Biochemist: The target is a type II toxin-antitoxin system HicB family antitoxin from Planctomycetota, possibly just one domain: MLAEAGRIASTYSYVVEPSEEAGGYFGRTLELPYVMGDGRTQEACIDSVREATICAIATMLERGESPPEGATSPRSEQVNIRLTAMERLRIDLEARRAGFRSVSDYIRTAALRGTD

The starting antibody Fv, numbered sequentially along each chain, is: VH: EVQLVESGGGLVQPGGSLRLSCAASGLTSDFYQMSWVRQAPGKGLEWVSVFMVNGLTYNADSVKGRFTISRDNSKNTLYLQMNSLRAEDTAVYYCARQSLVVPFEVWGQGTTVTVSS VL: DIQMTQSPSSLSASVGDRVTITCRASQSVGNYLNWYQQKPGKAPKLLIYAASRLQSGVPSRFSGSGSGTDFTLTISSLQPEDFAIYYCQELKRPYRPGTFGPGTKVDIK

Computed backbone of the complex, before any changes:
């Protein structure tokens, strides 16, 4: 459970923000938005929120619940498509216009748009 | 299972002080945050203060400088020290715990604070 | 500060009715919105968190939807035990005071 929770947590994204009032940093987990941590340094805060996330995931797994997929999950699946030269050119231009650095990232984002 | 029991409420004059306690049972101190939430008579809920896992705290603007949240891990107890009390602090005060994945999952029964002359 | 409003302020409905309560935030809170039920003389009880996630132990007749500024709590088939006040709460930054909505009172006819 902890080893699997640690693996899943390694794919998650963490946000850290300073709080001058509190004299430190507050952190949260994007995939589990109410899992939080705190610390007097950025590093201590990150460690805190990662530990809490591992525990939260382990708790979910013990209950038979599915943790959310991490934003940085390894991409292990591949789909091959064939494109005309014009289609490839248009997709390359749209990716560049939309600010993507790779065509693969653009295609994935465009195909998943609206699947929520 | 986790249970929270508040105590220490009472009648106090404006300008006075009061210390609330929230005793937790079944709680591990790791990775849990605890808060005070209050409800004035006939009114809605207001989040007052939070104690984070590693000891950072945050207070609502309405109580900054007057209230201090603290925690005694050896007694598994959360405290709210209330100073310079005002009539608008009259409320039921709830202790609440944020679990690892959900906010304010567990609440106590509340303790009543009345600030009047 | 984020202002929260709820509509309606009160309603009466029959057992079995579909009930819809709305919550509006003055600025986007993403999906960091929670719903609570409070029965007379009792502490609040969490129903929905993160806009649409059902809390463990809460009946499936409760559901939440929305994002950004507009949110809805739905009770698909009202039961006698659902007589309560329902509060929304934004928790855009969960480590600092979030704002509760003013509440919606649900009376069973």

Structural biologist: All structures and binding outcomes here are computed predictions, not measurements.

Biochemist: What's the binding outcome of light Y95G?

Structural biologist: A predicted improvement. In CDR-L3, Tyr95 hydrogen-bonds to target Glu17 and rests against Phe26 and Met36; glycine only grazes the latter pair. However, light Pro94 now reaches target Phe26, and light Tyr32 and Lys92 gain contacts with target Arg28. Removing the ring may let the loop settle closer. This becomes the working design.

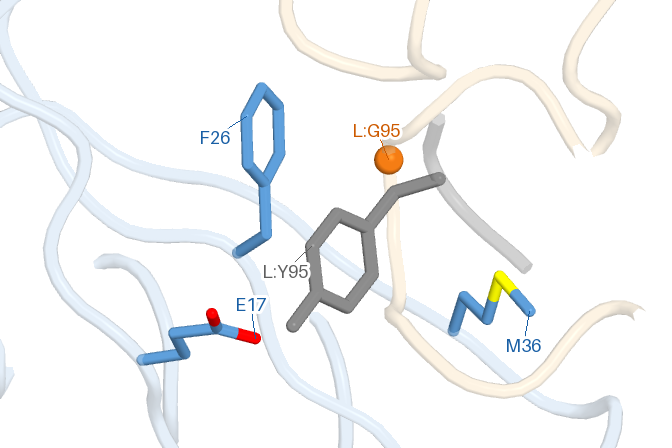
Light Y95G near target Glu17, Phe26 and Met36, with the old side chain gray, the new orange and target residues blue. These views use one predicted model apiece and draw its polar contacts as dashes; the text follows the consensus of the predictions, so the two can differ.

Biochemist: Does heavy F31H cost us anything in binding?

Structural biologist: No, predicted binding holds. In CDR-H1, either ring lies against Glu51, Ala52 and Cys55 on a target helix, so histidine seems an adequate substitute. Without a gain, we keep Phe31.

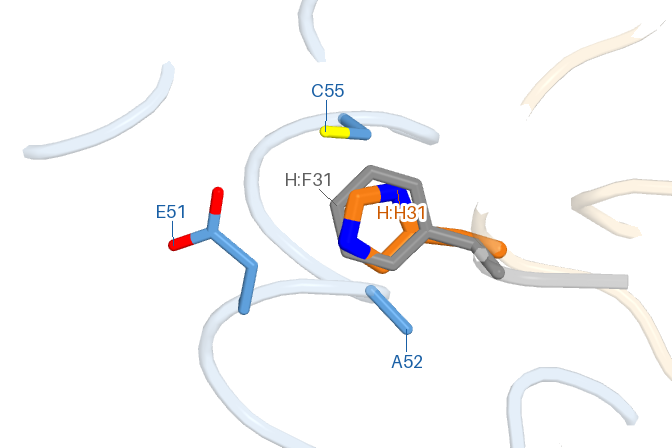
Heavy F31H beside target Glu51, Ala52 and Cys55.

Biochemist: Does light Q55V + R93N + G95Y leave binding unchanged?

Structural biologist: No, predicted binding falls sharply. Position 55 makes no steady contact either way. Asn93 loses arginine's salt bridge to target Glu17, and Tyr95 returns to target Phe26 while light Pro94 leaves Gly27 and Arg28. That fits crowding by tyrosine, but the mutations' effects can't be separated.

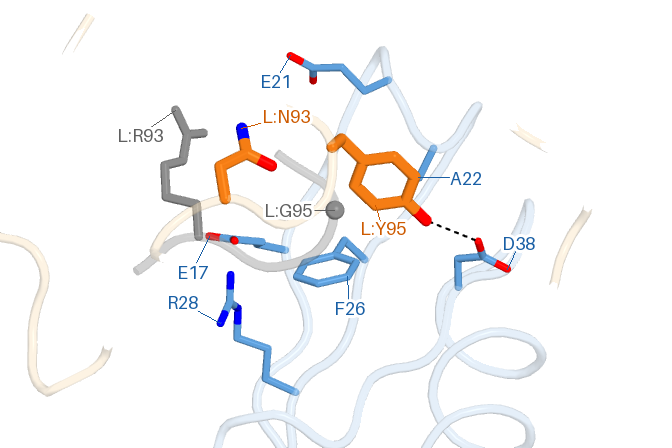
Light G95Y + R93N with target Glu17, Phe26 and Arg28.

Biochemist: So if I introduce light P94Y, does binding go down?

Structural biologist: Yes, it's predicted to drop. Pro94 nestles against target Phe26, Gly27, Arg28 and Met36. Tyrosine keeps Arg28 but otherwise shifts to Val15 and Glu17, and light Tyr32 loses its hydrogen bond to Arg28. Compact, rigid proline probably fits these strands better.

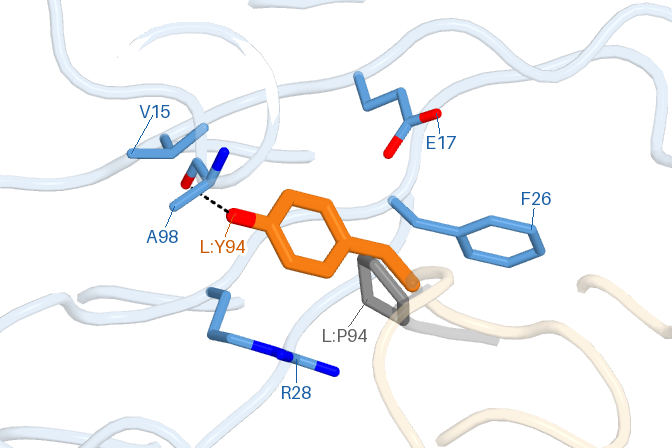
Light P94Y near target Val15, Glu17, Phe26 and Arg28, with the old binder laid onto the new pose.

Biochemist: Which direction does affinity move with heavy V53D + heavy Q98W + light L91Y?

Structural biologist: Strongly upward, in the prediction. Heavy Asp53 keeps the backbone hydrogen bond to target Asp38. In CDR-H3, Trp98 gives up glutamine's bond to the target Tyr34 backbone and has no steady contact. Light Tyr91 retains target Arg28 and Met36 but loses Tyr34. Meanwhile heavy Met52 gains target Met36, and heavy Leu56 gains Ala22 and Gly39. CDR-H2 may sit more snugly, but no single mutation can take credit. All three enter the working design.

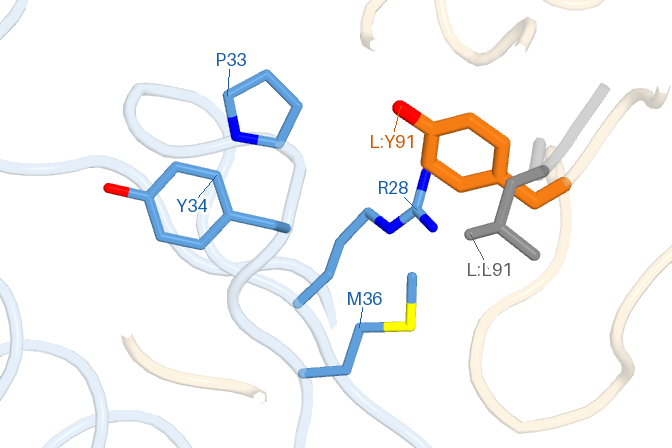
Light L91Y with target Arg28, Pro33, Tyr34 and Met36.

Biochemist: What does light R93N alone do to binding?

Structural biologist: No meaningful shift is predicted. The salt bridge to target Glu17 gives way to a glancing contact, suggesting that this charge pair contributes little. We keep Arg93.

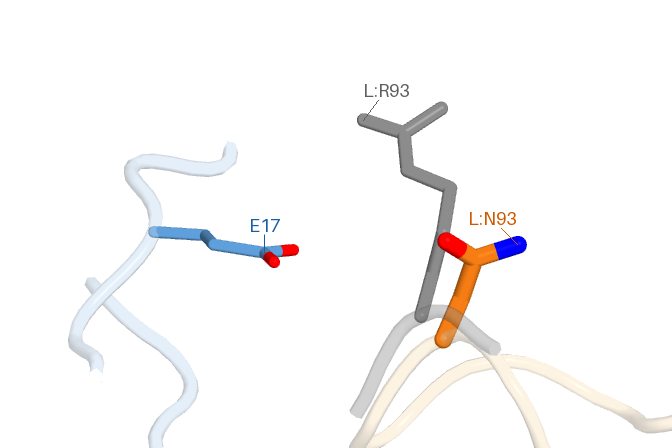
Light R93N beside target Glu17.

Biochemist: Is there a binding cost to heavy M52V + heavy L56Y + light R93N?

Structural biologist: Yes, a large predicted loss, with no reliable pose to inspect. In the working design, heavy Met52 and Leu56 cover the target's strands around Phe26 and Asp38. Since R93N alone is tolerated, I suspect the shorter valine, the bulkier tyrosine or both.

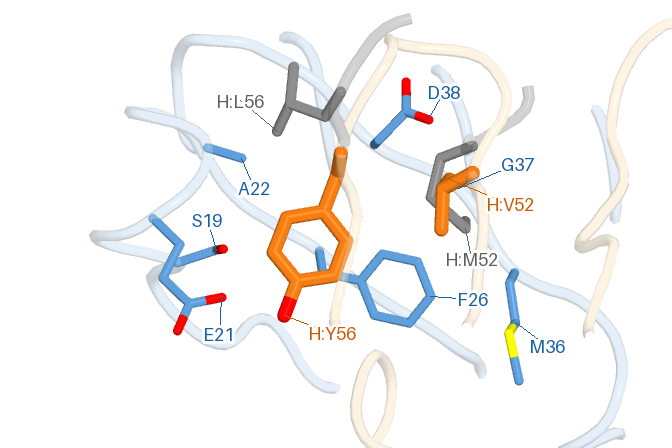
Heavy L56Y + M52V with target Ala22, Phe26, Met36, Gly37 and Asp38.

Biochemist: Does binding stay the same with heavy L56F + heavy L100V + light K92Y?

Structural biologist: No, it goes far down in the model. Heavy Phe56 loses leucine's contacts with target Tyr25 and Gly39, and heavy Gly55 loses its backbone bond to target Asp38. Heavy position 100 moves from target Met36 to Ala52, while light Tyr92 keeps the backbone bond to Arg28. An aromatic at 56 may disturb CDR-H2, though that isn't isolated.

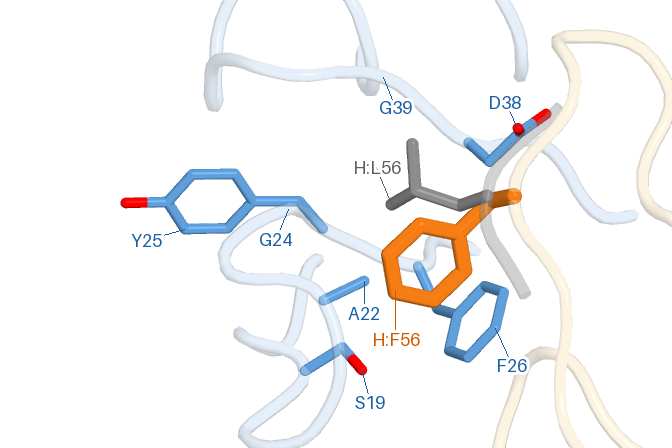
Heavy L56F with target Ala22, Gly24, Tyr25, Phe26, Asp38 and Gly39.

Biochemist: If I introduce light A50L, does binding drop?

Structural biologist: Yes, steeply, by prediction. In CDR-L2, Ala50 touches target Pro33, and leucine reaches Tyr34 as well. The added contact doesn't explain the loss; perhaps there is room only for a small side chain.

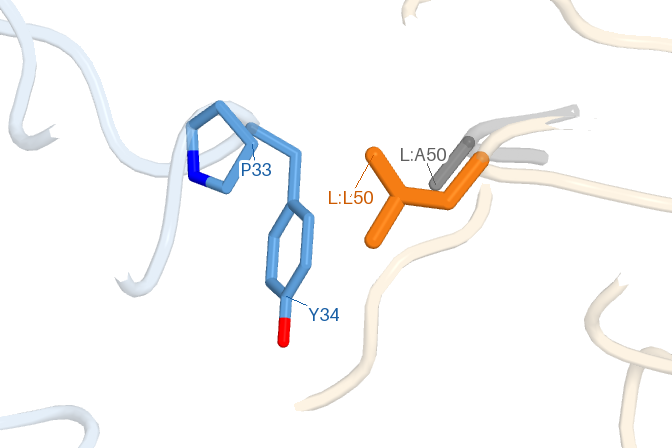
Light A50L beside target Pro33 and Tyr34.

Biochemist: Which way does affinity move with heavy F31H in the current working design?

Structural biologist: Upward, as modelled. Histidine again keeps target Glu51, Ala52 and Cys55, and heavy Val102 gains a contact with target Arg63. A more polar ring may suit the neighboring glutamate, but the same mutation was neutral earlier, so its benefit seems to depend on the rest of the binder. His31 joins the working design.

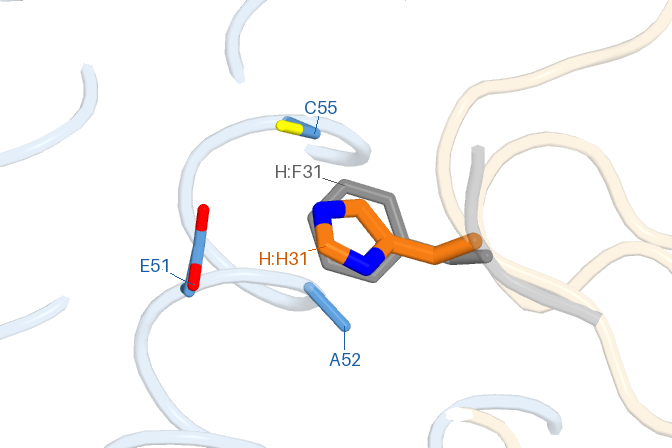
Heavy F31H against target Glu51, Ala52 and Cys55.

Biochemist: What's the binding outcome of heavy L56K + heavy V101T + light P94G?

Structural biologist: A large predicted reduction, and the pose is uncertain. Heavy Leu56 normally lies across target Phe26 and its neighbors, heavy Val101 against Cys55, and light Pro94 against the strands. Adding charge, polarity and flexibility at these nonpolar positions plausibly weakens packing, but I can't apportion the loss.

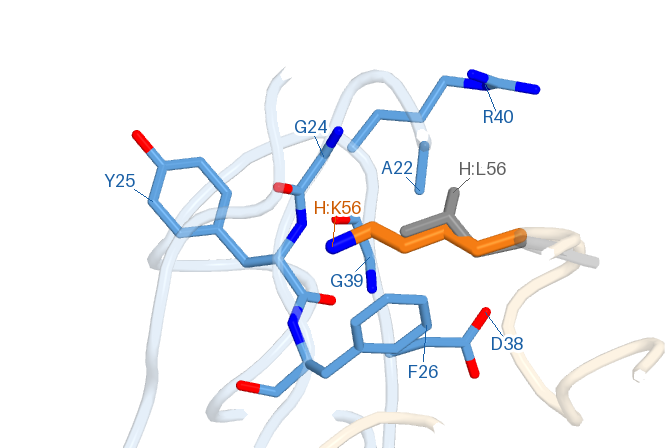
Heavy L56K near target Ala22, Phe26, Asp38 and Arg40, with the variant laid onto the earlier design's pose.

Biochemist: Does light R93L cost us any binding?

Structural biologist: Yes, a great deal is predicted to be lost. Arg93 now only brushes target Glu17 and Arg28, and leucine brushes just Arg28, so contacts hardly explain it. Given that asparagine is tolerated, this position may prefer a polar residue.

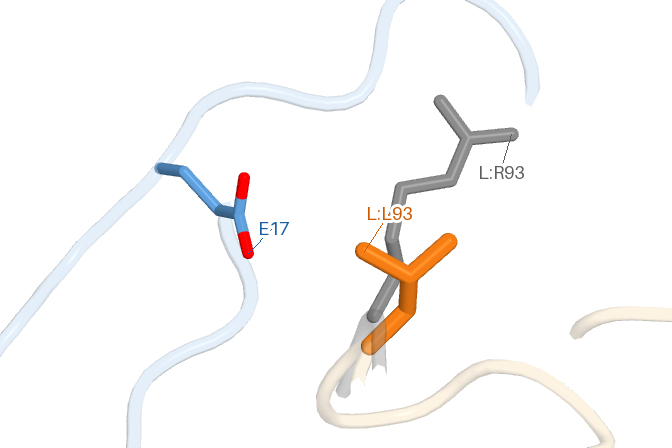
Light R93L beside target Glu17.

Biochemist: Does light Y32V leave binding unchanged?

Structural biologist: No, predicted binding goes down. In CDR-L1, Tyr32 hydrogen-bonds to target Arg28 and lies against both it and Pro33. Valine retains only Pro33, presumably lacking the reach and the hydroxyl. Light Ala50 also loses its contact with Pro33.

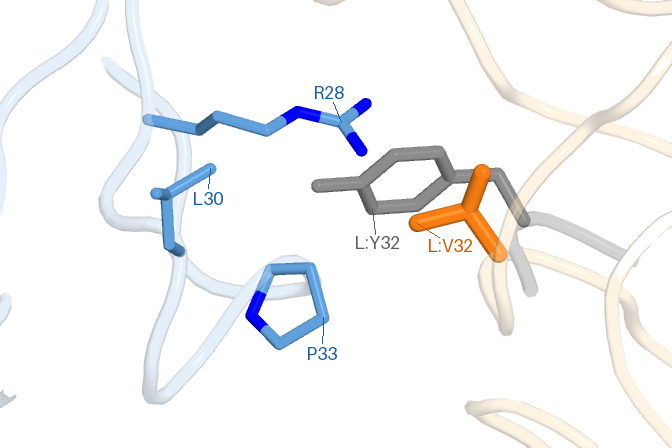
Light Y32V with target Arg28, Leu30 and Pro33.

Biochemist: So if I introduce heavy N54S, does binding go down?

Structural biologist: Yes, a sharp drop is predicted. Serine preserves the bonds to target Asp38 but loses asparagine's hydrogen bond to Ser48, and heavy Met52 and Leu100 come off target Met36. Asparagine's longer amide probably ties the target's strand and helix to CDR-H2 together.

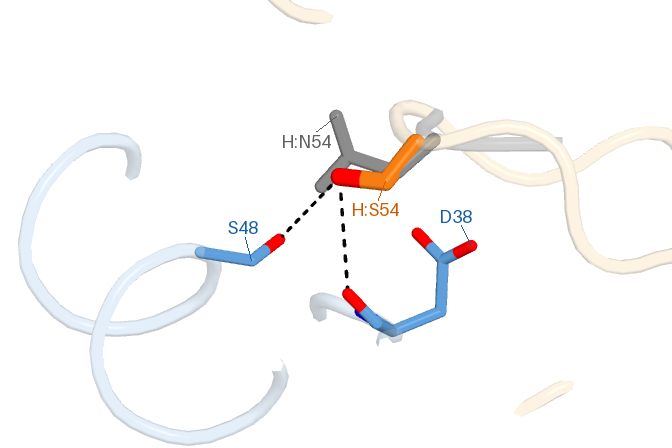
Heavy N54S with target Asp38 and Ser48.

Biochemist: Where does affinity move with light Y32E?

Structural biologist: Far downward, in the model. Glutamate forms a salt bridge with target Arg28 and still touches Pro33, yet heavy His31 and Val101 lose target Cys55, and heavy Val102 loses Arg63. Taken with valine, this suggests that tyrosine's ring and hydroxyl position the binder in a way a charge pair cannot.

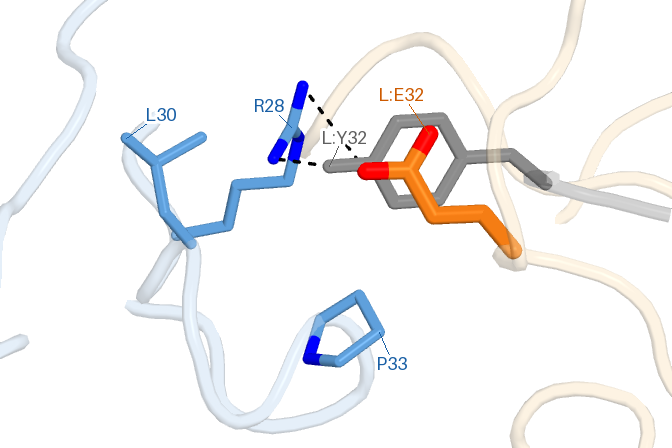
Light Y32E with target Arg28, Leu30 and Pro33.

Biochemist: What happens to binding with heavy M52Y + N54S + W98Y?

Structural biologist: A large predicted reduction. Tyr52 loses methionine's contacts with target Met36 and Gly37, and Ser54 again misses Ser48. Trp98 by now packs against target Tyr34 and bonds to its backbone; Tyr98 keeps the bond but packs against Met36 instead. N54S is damaging alone, so the other mutations can't be judged.

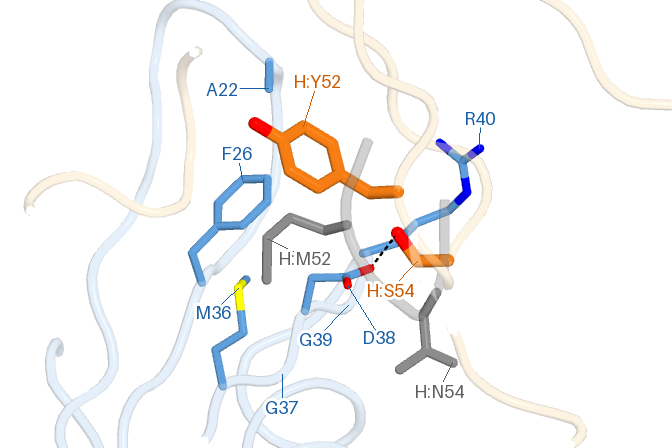
Heavy M52Y + N54S with target Phe26, Met36, Gly37, Asp38 and Gly39.

Biochemist: Do we lose binding with heavy H31K + heavy L100K + light G95Y?

Structural biologist: Yes, heavily, according to the prediction, which offers no trustworthy pose. Lysines replace heavy His31 against the target helix and heavy Leu100 against target Met36, and the ring returns at light 95. Buried charge or crowding could be responsible.

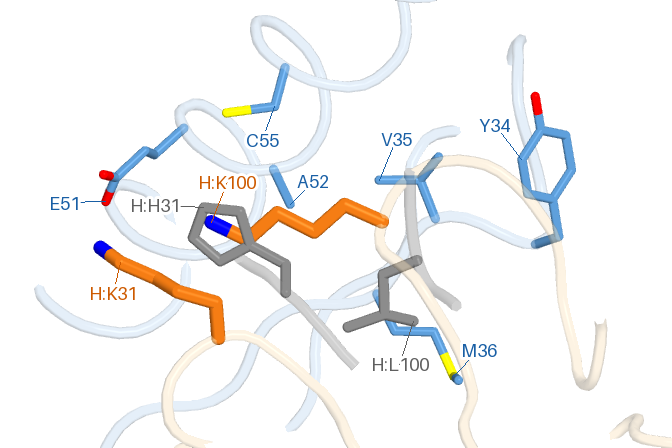
Heavy L100K + H31K with target Tyr34, Met36, Glu51, Ala52 and Cys55.

Biochemist: Which design is best overall?

Structural biologist: The one carrying heavy F31H + V53D + Q98W and light L91Y + Y95G. It is predicted to bind far better than the start, with a confidently modelled interface: VH: EVQLVESGGGLVQPGGSLRLSCAASGLTSDHYQMSWVRQAPGKGLEWVSVFMDNGLTYNADSVKGRFTISRDNSKNTLYLQMNSLRAEDTAVYYCARWSLVVPFEVWGQGTTVTVSS VL: DIQMTQSPSSLSASVGDRVTITCRASQSVGNYLNWYQQKPGKAPKLLIYAASRLQSGVPSRFSGSGSGTDFTLTISSLQPEDFAIYYCQEYKRPGRPGTFGPGTKVDIK

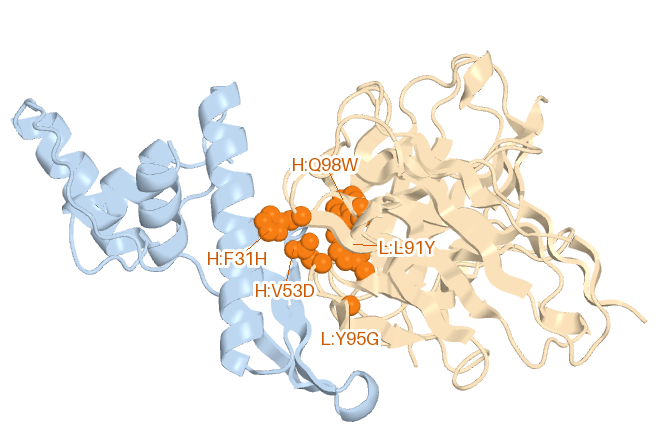
The whole final complex, with the target pale blue, the binder pale orange and side chains that differ from the start as orange spheres.

Biochemist: What does this target want from a binder?

Structural biologist: The predictions favor CDR-H2 lying along the target's strands, with backbone hydrogen bonds to Asp38 and heavy Asn54 reaching target Ser48. Heavy Met52 and Leu56 supply aliphatic packing around target Phe26, though their replacements appear only in combinations. Heavy His31 provides a ring against the helix, and nonpolar CDR-H3 residues meet target Tyr34, Met36, Cys55 and Arg63. Heavy Asp53, heavy Trp98 and light Tyr91 are favored as a set.

On the light chain, the predictions favor tyrosine at 32 against target Arg28 and Pro33, small alanine at 50, a polar residue at 93, proline at 94 and glycine at 95. They argue against extra bulk at light 50, 94 or 95, leucine at light 93, shortening heavy Asn54, and trading light Tyr32 for a salt bridge. More tentatively, they disfavor lysines in place of the heavy chain's packing residues.